Sequence variants of a minibinder against Orientia tsutsugamushi RecR

The target is recombination protein RecR from Orientia tsutsugamushi: MHKDSNIIDELIFSFAQLPGLGNRSARRIVLYLMQDKEVRIKNLNNQLTSVLNNIMECDYCGNLDIVSICNICKHSERDSSTIAVVESVADLWALERSKVFKGWYHVLGKTLSAVSGNDAVNSLKLPKLLNRIREYKVQEIILATNSTIDGQMTAFFVIDYLKDENLKISKLASGIPLGGELDYLDEGTLLAAFKARQSHDLL

The starting minibinder is: GERERRRRGARQFQRNPAELRRRMARKFAKLIREYLEAGGGEEDLRRYLRRLREDKEFFLRAMSFFSESHRRQIEELLQ

Predicted complex (target, then binder):
């Protein structure tokens, strides 16, 4: 294998594994980087190294930040009475870009289909969520998982876990298409979904 | 006391993994029904059903909520 491939081919392959890139785009990127290695490769490598050394998962919500309690969770102007439950950091960042939501988040990090065996509660970090709900007397949980079957089943599992708590539980409005993902929705659609959110009785 | 232990036992039984799996199977069956009635999301349903076949016990429990004709419809989607 190593005799038939070189470091350039391996780098192209590594880029081609990234979401949204194919082999042709990966080759163009690598060629571009090699054409001025002392600037382009070195700068990229330094930035990747900086992220590698500093990126952390937030202890409270599961967001990615360079500190252990992310900027959202420590921001005093956030509405601590409401938590939006999302599948991924990408969904959290999409909601933050839109500026439609002012509360806290909980990032599940996985869906039920990605959890093997008996450990769904810990894999979705639900004890952390429950502790936060009780400690800060959270009043509402908004289920903002994707409209896929997997997202809806995951939301149902979260609802069942929280069913004995004195909480308002709602989900984003049904105007989001079946199979839709939050990360691809515009600000207006997200705002409408939050304004029209429905009681968990409809779940 | 004895009544308190019985209540805790009943509450613990309600949180039994088998009971939770029955409620989840019922929810999944409801979602399948909604997809079949709406006529959309077929690819999302097909993808999830393929994953679900790896858990035969859950799959069989979910299928128990469907008529024979709907079961055949779902099995055709799995082809």
């Amino acid at each position: 294998m190593h005799k038939d491939s070189n470091i350039i081919d391996e780098l192209i392959f590594s880029f081609a594994q990234l979401p949204g890139l194919g082999n042709r785009s990966a080759r163009r990127i690598v060629l571009y980087l090699m054409q001025d290695k002392e600037v382009r490769i070195k700068n990229l490598n330094n930035q990747l190294t900086s992220v590698l050394n500093n990126i952390m998962e937030c202890d409270y919500c599961g967001n990615l930040d360079i500190v252990s309690i992310c900027n959202i969770c420590k921001h005093s102007e956030r509405d601590s009475s409401t938590i939006a439950v999302v599948e991924s950091v990408a969904d959290l960042w999409a909601l933050e870009r839109s500026k439609v939501f002012k509360g806290w988040y909980h990032v599940l990090g996985k869906t039920l289909s990605a959890v093997s065996g008996n450990d769904a509660v810990n894999s979705l970090k639900l004890p952390k969520l429950l502790n936060r709900i009780r400690e800060y007397k959270v009043q509402e949980i908004i289920l903002a998982t994707n409209s896929t079957i997997d997202g809806q089943m995951t939301a149902f599992f979260v609802i069942d876990y929280l069913k004995d708590e004195n909480l308002k539980i709602s989900k984003l409005a049904s105007g989001i298409p079946l199979g839709g993902e939050l990360d691809y929705l515009d600000e207006g659609t997200l705002l409408a979904a939050f304004k029209a959110r429905q009681s968990h009785d409809l779940l | 006391g004895e009544r308190e232990r019985r209540r805790r036992g009943a509450r613990q039984f309600q949180r039994n993994p088998a009971e939770l799996r029955r409620r989840m199977a019922r929810k999944f069956a409801k979602l399948i029904r909604e997809y079949l009635e709406a006529g959309g999301g077929e690819e999302d349903l097909r993808r999830y059903l393929r994953r679900l076949r790896e858990d035969k016990e859950f799959f069989l429990r979910a299928m128990s909520f469907f008529s024979e004709s709907h079961r055949r419809q779902i099995e055709e989607l799995l082809q």

All structures and binding effects described here are predicted by computation, and none has been measured at the bench.

1. Lys27Phe changes a lysine on binder helix 2 that lies against target Met153 and Phe156. Relative to the starting design, the mutation is predicted to favor complex formation. The phenylalanine keeps both contacts and adds target Gln152. An aromatic ring probably suits the greasy methionine and phenylalanine better than a flexible, charged side chain does. This variant becomes the working design.

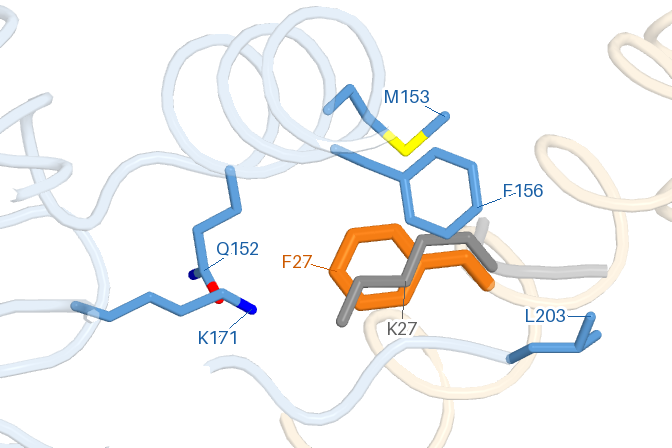
Lys27Phe beside target Gln152, Met153 and Phe156, with the old side chain in gray, the new one in orange and target residues in blue. In every panel, a dashed line is a polar contact in that particular model; a bond that most other predictions lack is treated as absent in the text.

2. Gln12Ser shortens a helix 1 residue that only grazes target Asp164. With this mutation, the predicted affinity stays about where it was. The serine brushes target Lys163 and Asp164, and binder Glu2 picks up contacts with target Arg134 and Lys137, to no evident benefit. Position 12 seems too peripheral for this swap to matter, and Gln12 stays.

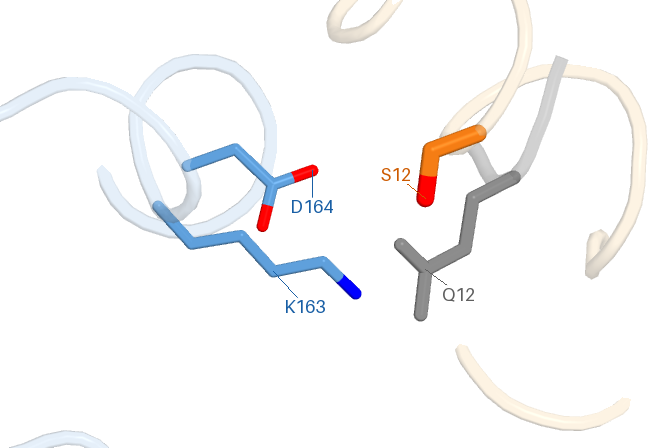
Gln12Ser with target Lys163 and Asp164.

3. Arg6Asp, Phe13Met, Arg26Tyr and Asp44Gln come together. Neither arginine has a lasting target contact, while Phe13 rests on target Val121, Phe157 and Tyr161. Asp44, on helix 3, touches target Thr148 and Gly179 and hydrogen bonds to the Ile149 backbone. The calculation places the variant below the working design. The binder shifts, Met13 retains only a slight contact, and Gln44 moves to target Tyr184. Losing the backbone bond is one plausible cause among four simultaneous changes, none of which is kept.

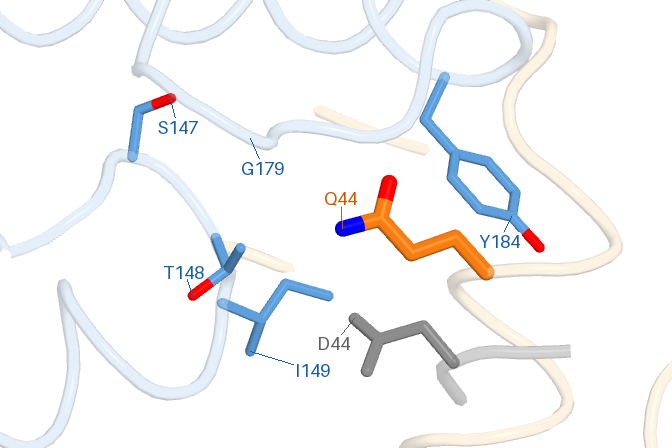
Asp44Gln with target Thr148, Ile149, Gly179 and Tyr184.

4. Phe28Ile replaces a helix 2 ring that sits against target Ile149 and Met153. In the model, complex formation seems essentially unaffected. Isoleucine reaches only Met153, and a few neighboring helix 2 contacts lapse while helix 1 gains others. A smaller hydrophobic residue is apparently tolerated here, but the working design keeps Phe28.

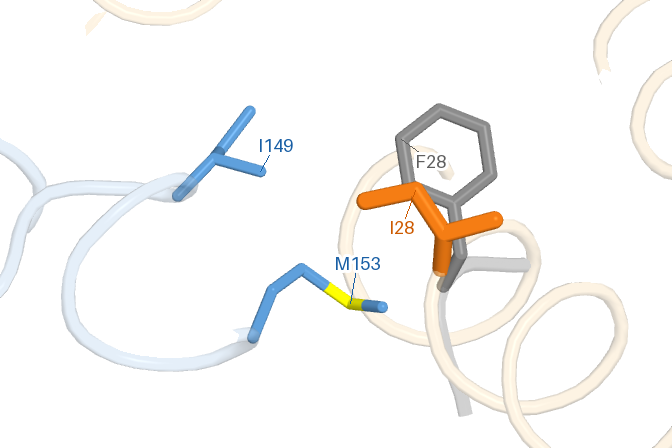
Phe28Ile with target Ile149 and Met153.

5. This variant combines Phe27Met, Lys30His, Tyr35Leu and Arg51Asn. Phe27 covers target Gln152, Met153 and Phe156, and Lys30 has no regular partner. Tyr35 hydrogen bonds to the target backbone at Ser147, Ile149 and Gly179, while Arg51 engages target Ser113 and Asp150. Predicted affinity falls slightly. Leu35 loses hold of the target and Asn51 gives up the Asp150 salt bridge. Met27 still covers Met153 and Phe156, and Asn51 still bonds to Ser113, which may limit the damage. The set is dropped.

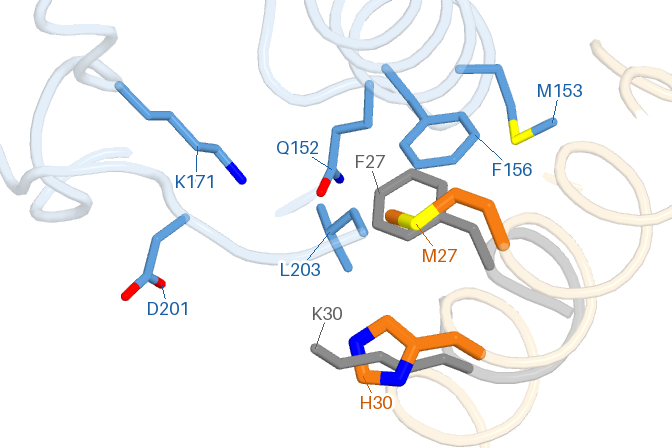
Phe27Met and Lys30His with target Gln152, Met153, Phe156 and Leu203.

6. Gly9Lys adds a side chain at a helix 1 position with no consistent target contact. The prediction puts it roughly level with the working design. The lysine reaches target Leu130 and hydrogen bonds to the Tyr161 backbone, but binder Arg23, Tyr35 and Arg51 each lose a contact. The gains and losses may simply cancel, and Gly9 is retained.

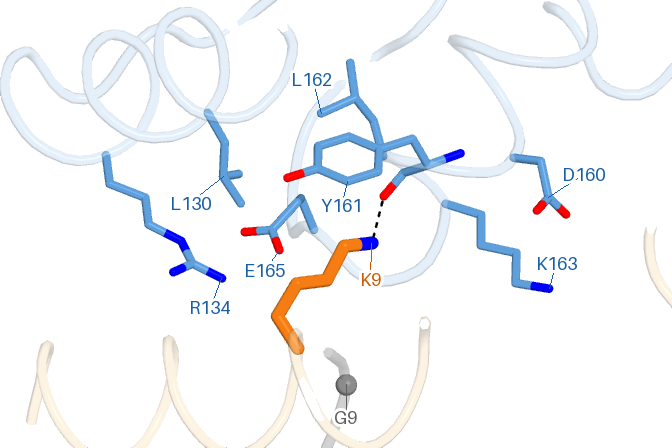
Gly9Lys with target Leu130, Arg134 and Tyr161.

7. Gly41Val alters the loop between binder helices 2 and 3, where the glycine just brushes target Leu178. Relative to the working design, it is predicted to disfavor complex formation. Valine contacts target Gly179, but binder Tyr35 loses its hydrogen bonds to target Ser147 and Ile149. A branched residue may strain or crowd the turn and so displace the tyrosine. The glycine stays.

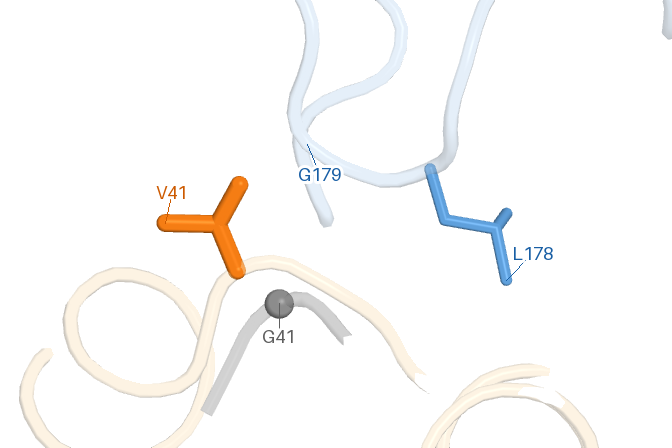
Gly41Val with target Leu178 and Gly179.

8. Arg6Lys and Phe13Ala both fall on helix 1, where Arg6 has no settled partner and Phe13 lies on target Val121, Phe157 and Tyr161. Computed affinity is about unchanged. Neither new residue holds a target contact, so the ring's packing looks dispensable, although new contacts from binder Arg11 and Gln14 may compensate. Neither mutation is carried forward.

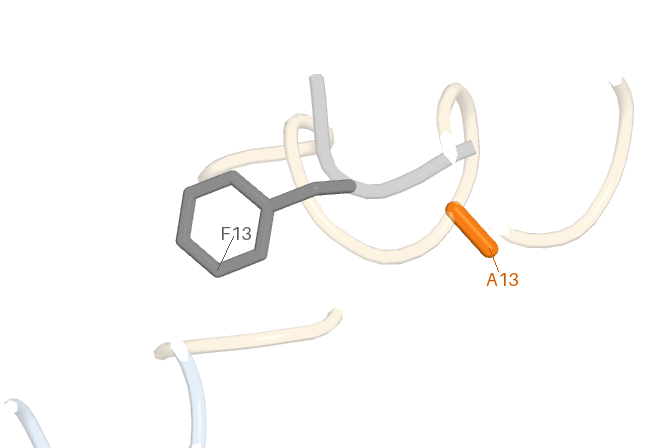
Phe13Ala, with the old binder overlaid on the new pose and no target residue near enough to draw.

9. Tyr35Phe removes the hydroxyl from a helix 2 tyrosine that leans on target Ile149 and Leu178 and bonds to the backbone of Ser147, Ile149 and Gly179. The model ranks it below the working design. The ring still meets Ile149 and Leu178 and adds target Thr148, but the hydrogen bonds are gone. These exposed backbone groups appear to want a polar partner as well as hydrophobic cover, and Tyr35 is kept.

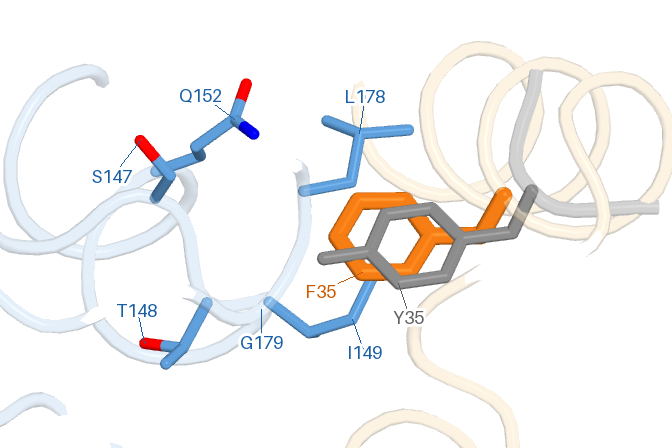
Tyr35Phe with target Ser147, Thr148, Ile149, Leu178 and Gly179.

10. Arg23Tyr replaces a helix 2 arginine that lies along target Phe156 and forms a salt bridge with Asp160, close to Lys163. It is predicted to disfavor complex formation strongly. Tyrosine keeps the Phe156 contact but cannot supply the charge, and binder Leu20, Met24 and Phe27 each lose some packing. Binder Arg15 now pairs with Asp160 without rescuing the variant, suggesting that a salt bridge from position 23 helps seat helix 2. Arg23 stays.

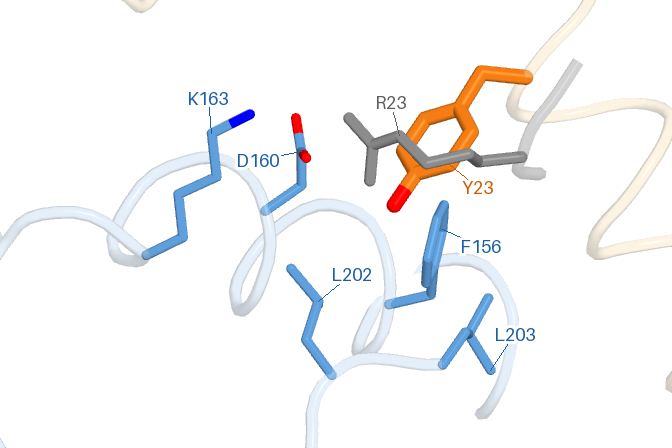
Arg23Tyr with target Phe156, Asp160 and Lys163.

11. Gly9Lys, Met24Val, Arg26Glu and Leu31Gln are made together. Gly9 and Arg26 have no stable contacts, whereas Met24 nestles among target Met153, Phe156 and Phe157, and Leu31 meets target Gln152 and Met153. Predicted affinity falls sharply. The binder docks differently, with Val24 missing Phe157 and Gln31 bonding to target Ser174. Since Gly9Lys alone is neutral, erosion of helix 2's hydrophobic face is a likely explanation, though no single mutation can be blamed. All four are discarded.

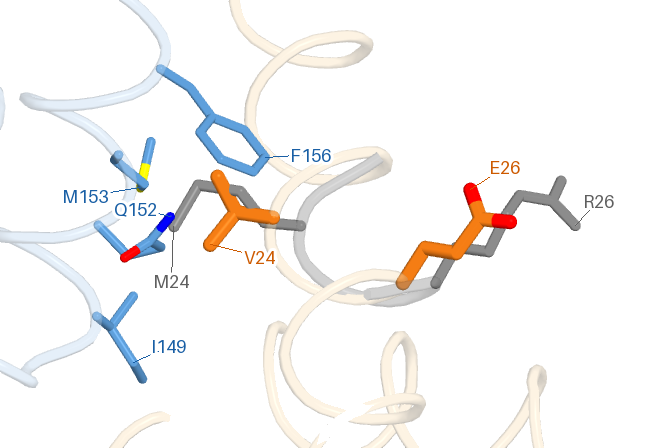
Met24Val and Arg26Glu with target Gln152, Met153 and Phe156, the old binder overlaid on the new pose.

12. Phe13Ser and Tyr48Ser replace two aromatic residues. Phe13 touches target Val121, Phe157 and Tyr161, and Tyr48, on helix 3, touches target Ile149 and Asp150. The calculation places the pair above the working design. Ser13 has no lasting contact, Ser48 still meets Ile149, and binder Asp44 takes over from Leu45 in packing against that isoleucine. Less bulk at position 48 might let helix 3 settle more comfortably, but neither mutation is tested alone. Both enter the working design.

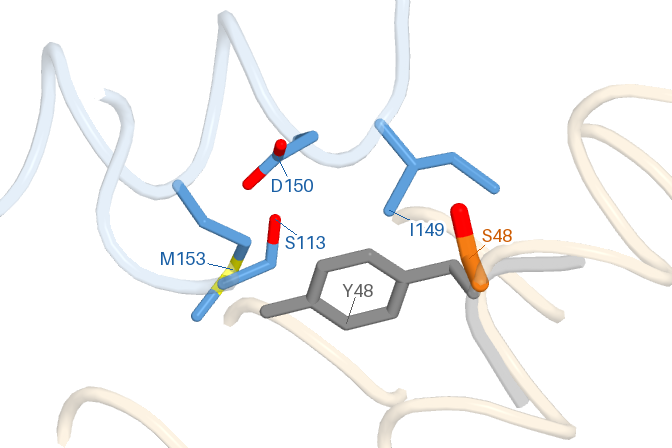
Tyr48Ser with target Ser113, Ile149, Asp150 and Met153.

13. Ile32His changes a helix 2 residue in only glancing contact with target Ile149. Relative to the updated working design, it is predicted to disfavor complex formation heavily. The model finds no reliable placement for the binder, so there are no new contacts to interpret. Isoleucine may support the binder's own helical packing, which a polar ring could upset. Ile32 is retained.

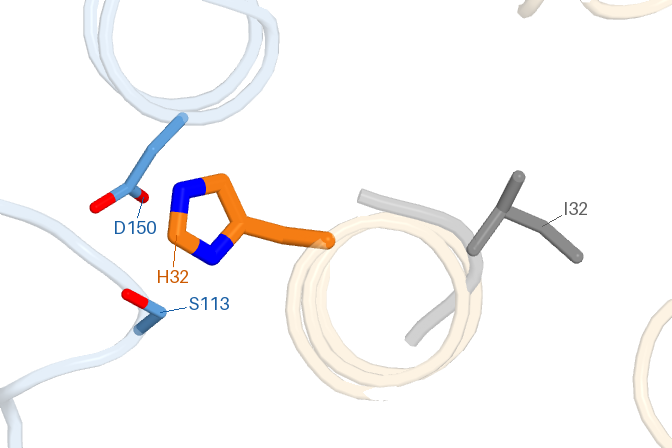
Ile32His with target Ser113 and Asp150, the old binder overlaid on the new pose.

14. This variant carries Arg15Glu, Lys30Trp, Ile32Leu and Ser48Asn. Arg15, in a binder loop, forms salt bridges with target Asp160 and Asp164. Lys30 has no regular partner, Ile32 skims target Ile149, and Ser48 rests against it. Expected affinity drops steeply, and the docking is too uncertain to read. Putting a glutamate beside two aspartates could well be repulsive, although the other mutations may contribute. None is adopted.

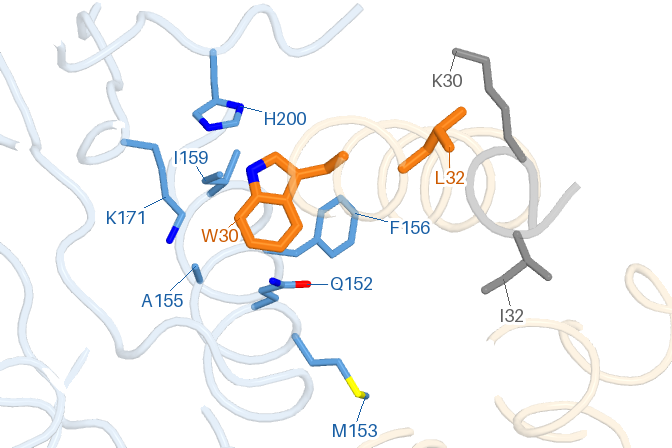
Lys30Trp and Ile32Leu with target Gln152, Met153 and Phe156, the old binder overlaid on the new pose.

15. Leu20Arg, Phe27Ile, Tyr35Met and Asp44Asn span the interface. Leu20 touches target Phe157 and Asp160, Phe27 covers target Gln152, Met153 and Phe156, and Tyr35 and Asp44 both bond to the target backbone. The prediction puts this variant far below the working design. In a shifted pose, Arg20 gains a salt bridge to Asp160, but Ile27 reaches only Phe156, and Met35 and Asn44 lack the backbone bonds. Those losses probably outweigh the new charge pair, and the set is rejected.

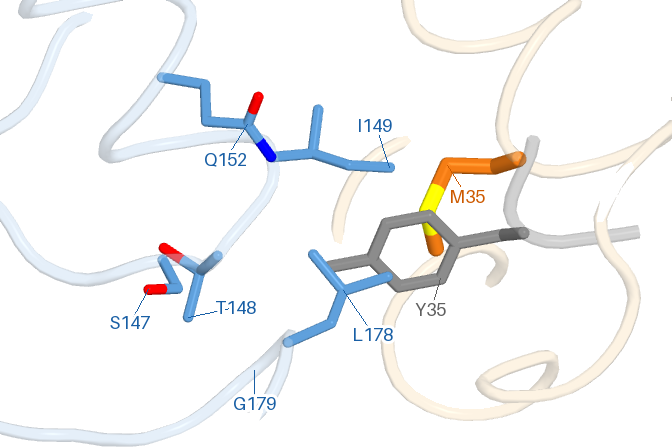
Tyr35Met with target Ser147, Ile149, Leu178 and Gly179.

16. Gln12Ile, Leu20Arg, Lys30Val and Leu31Trp are combined. Gln12 and Lys30 make little or no target contact, while Leu20 lies on target Phe157 and Asp160, and Leu31 on target Gln152 and Met153. In the model, complex formation is strongly disfavored, and no trustworthy pose emerges. Added charge and bulk at the two leucine sites may spoil the fit of helix 2, but there are no contacts to confirm that. The working design is unchanged.

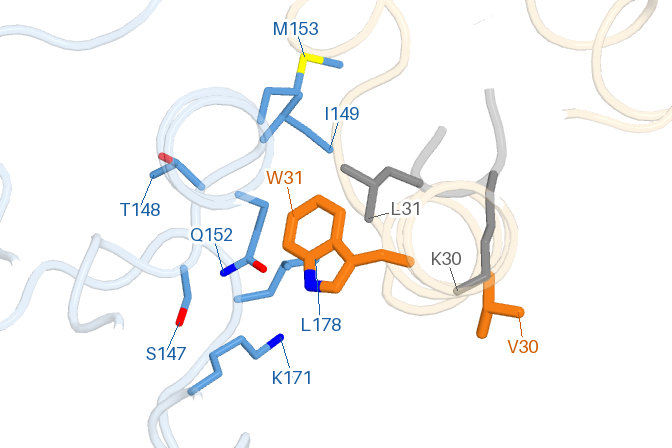
Leu31Trp and Lys30Val with target Ile149, Gln152, Met153 and Leu178.

17. Phe27Asn and Phe58Val remove the ring covering target Gln152, Met153 and Phe156 and a helix 4 ring that lightly touches Met153. Predicted affinity falls a long way. Asn27 stays beside Met153 and Phe156 but loses Gln152, and Val58 has no persistent contact. A small polar amide is presumably a poor match for this patch, in line with variant 1, though losing Phe58 may also matter. Both phenylalanines stay.

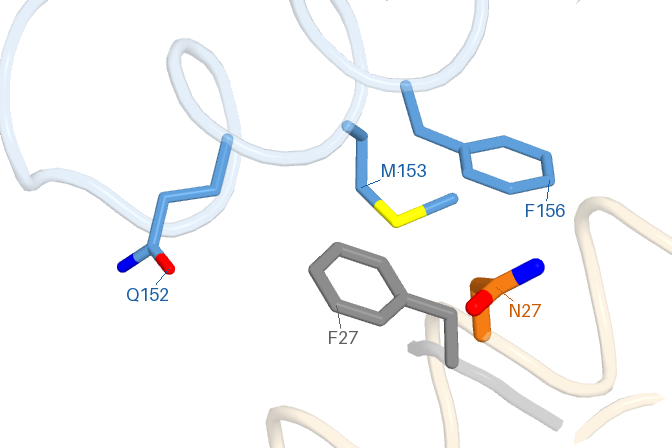
Phe27Asn with target Gln152, Met153 and Phe156.

18. Arg51Gln neutralizes a helix 3 residue that hydrogen bonds to target Ser113 and forms a salt bridge with Asp150. The calculation ranks it about level with the working design. Glutamine keeps only a faint contact with Ser113. The arginine's interactions seem to be worth little overall, perhaps because water competes for the same polar groups. The mutation is not adopted from this variant.

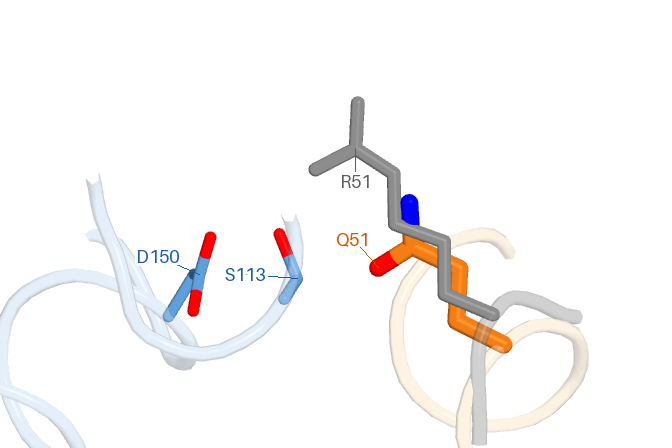
Arg51Gln with target Ser113 and Asp150.

19. Arg7Leu, Gly40Glu, Arg51Gln and Leu60Asp come as a set. Of the old residues, only Arg51 consistently touches the target, at Ser113 and Asp150. Relative to the working design, the set is predicted to favor complex formation. Glu40 reaches from its loop to target Leu178, Gln51 grazes Ser113, and Leu7 and Asp60 make no lasting contact. Binder Leu45 also replaces Asp44 in packing on target Ile149. Arg51Gln alone is neutral, so the gain probably involves the others, perhaps through the added Leu178 contact, but none is isolated. All four are carried forward.

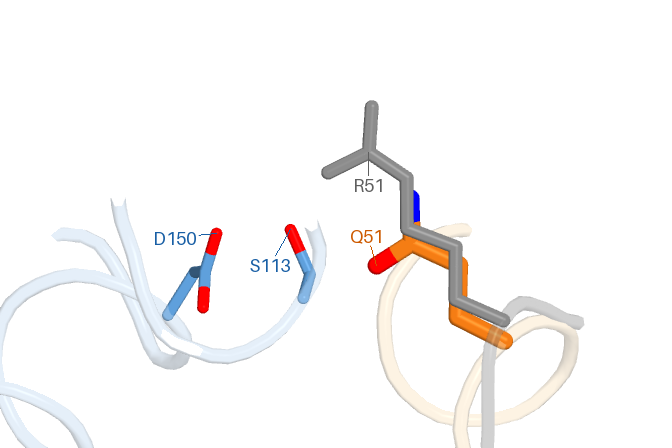
Arg51Gln in the combined variant, with target Ser113 and Asp150.

The best design overall is variant 19, which is predicted to bind far better than the start. It carries Arg7Leu, Phe13Ser, Lys27Phe, Gly40Glu, Tyr48Ser, Arg51Gln and Leu60Asp.

Its sequence is: GERERRLRGARQSQRNPAELRRRMARFFAKLIREYLEAGEGEEDLRRSLRQLREDKEFFDRAMSFFSESHRRQIEELLQ

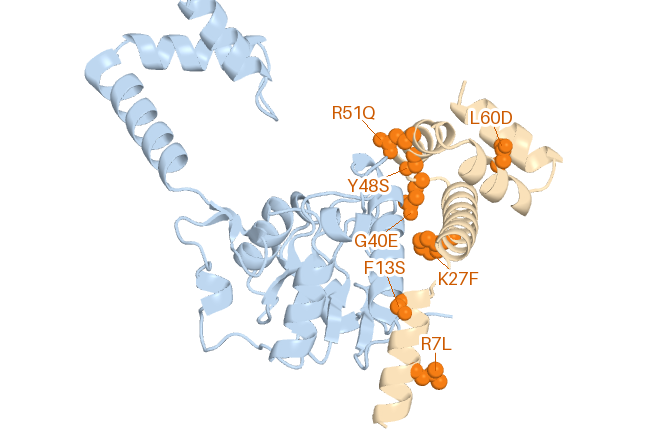
The whole final complex, with the target in pale blue, the binder in pale orange and side chains that differ from the start as orange spheres.

Against RecR, the predictions favor a binder whose helix 2 lays a hydrophobic face over target Ile149, Met153, Phe156 and Phe157. Binder Leu20, Met24, Phe27, Phe28 and Leu31 form that face. Phenylalanine is preferred to lysine at position 27, while position 28 also accepts isoleucine.

Polar contacts flank this patch. At one end, the predictions favor binder Arg23 opposite target Asp160 and, less certainly, binder Arg15 near target Asp164. At the other, they favor binder Tyr35, whose hydroxyl bonds to the target backbone, and probably binder Asp44, which makes a similar bond. Serines at binder positions 13 and 48 and glutamate at 40 belong to favorable combinations, though their individual worth is unresolved.

The changes to avoid, by these predictions, are losing the charge at binder position 23 or the hydroxyl at 35, putting histidine at 32, and replacing Gly41 with valine. Combinations that put polar residues into the hydrophobic face also fare badly. Extra helix 1 contacts and the salt bridge from position 51 appear to offer little.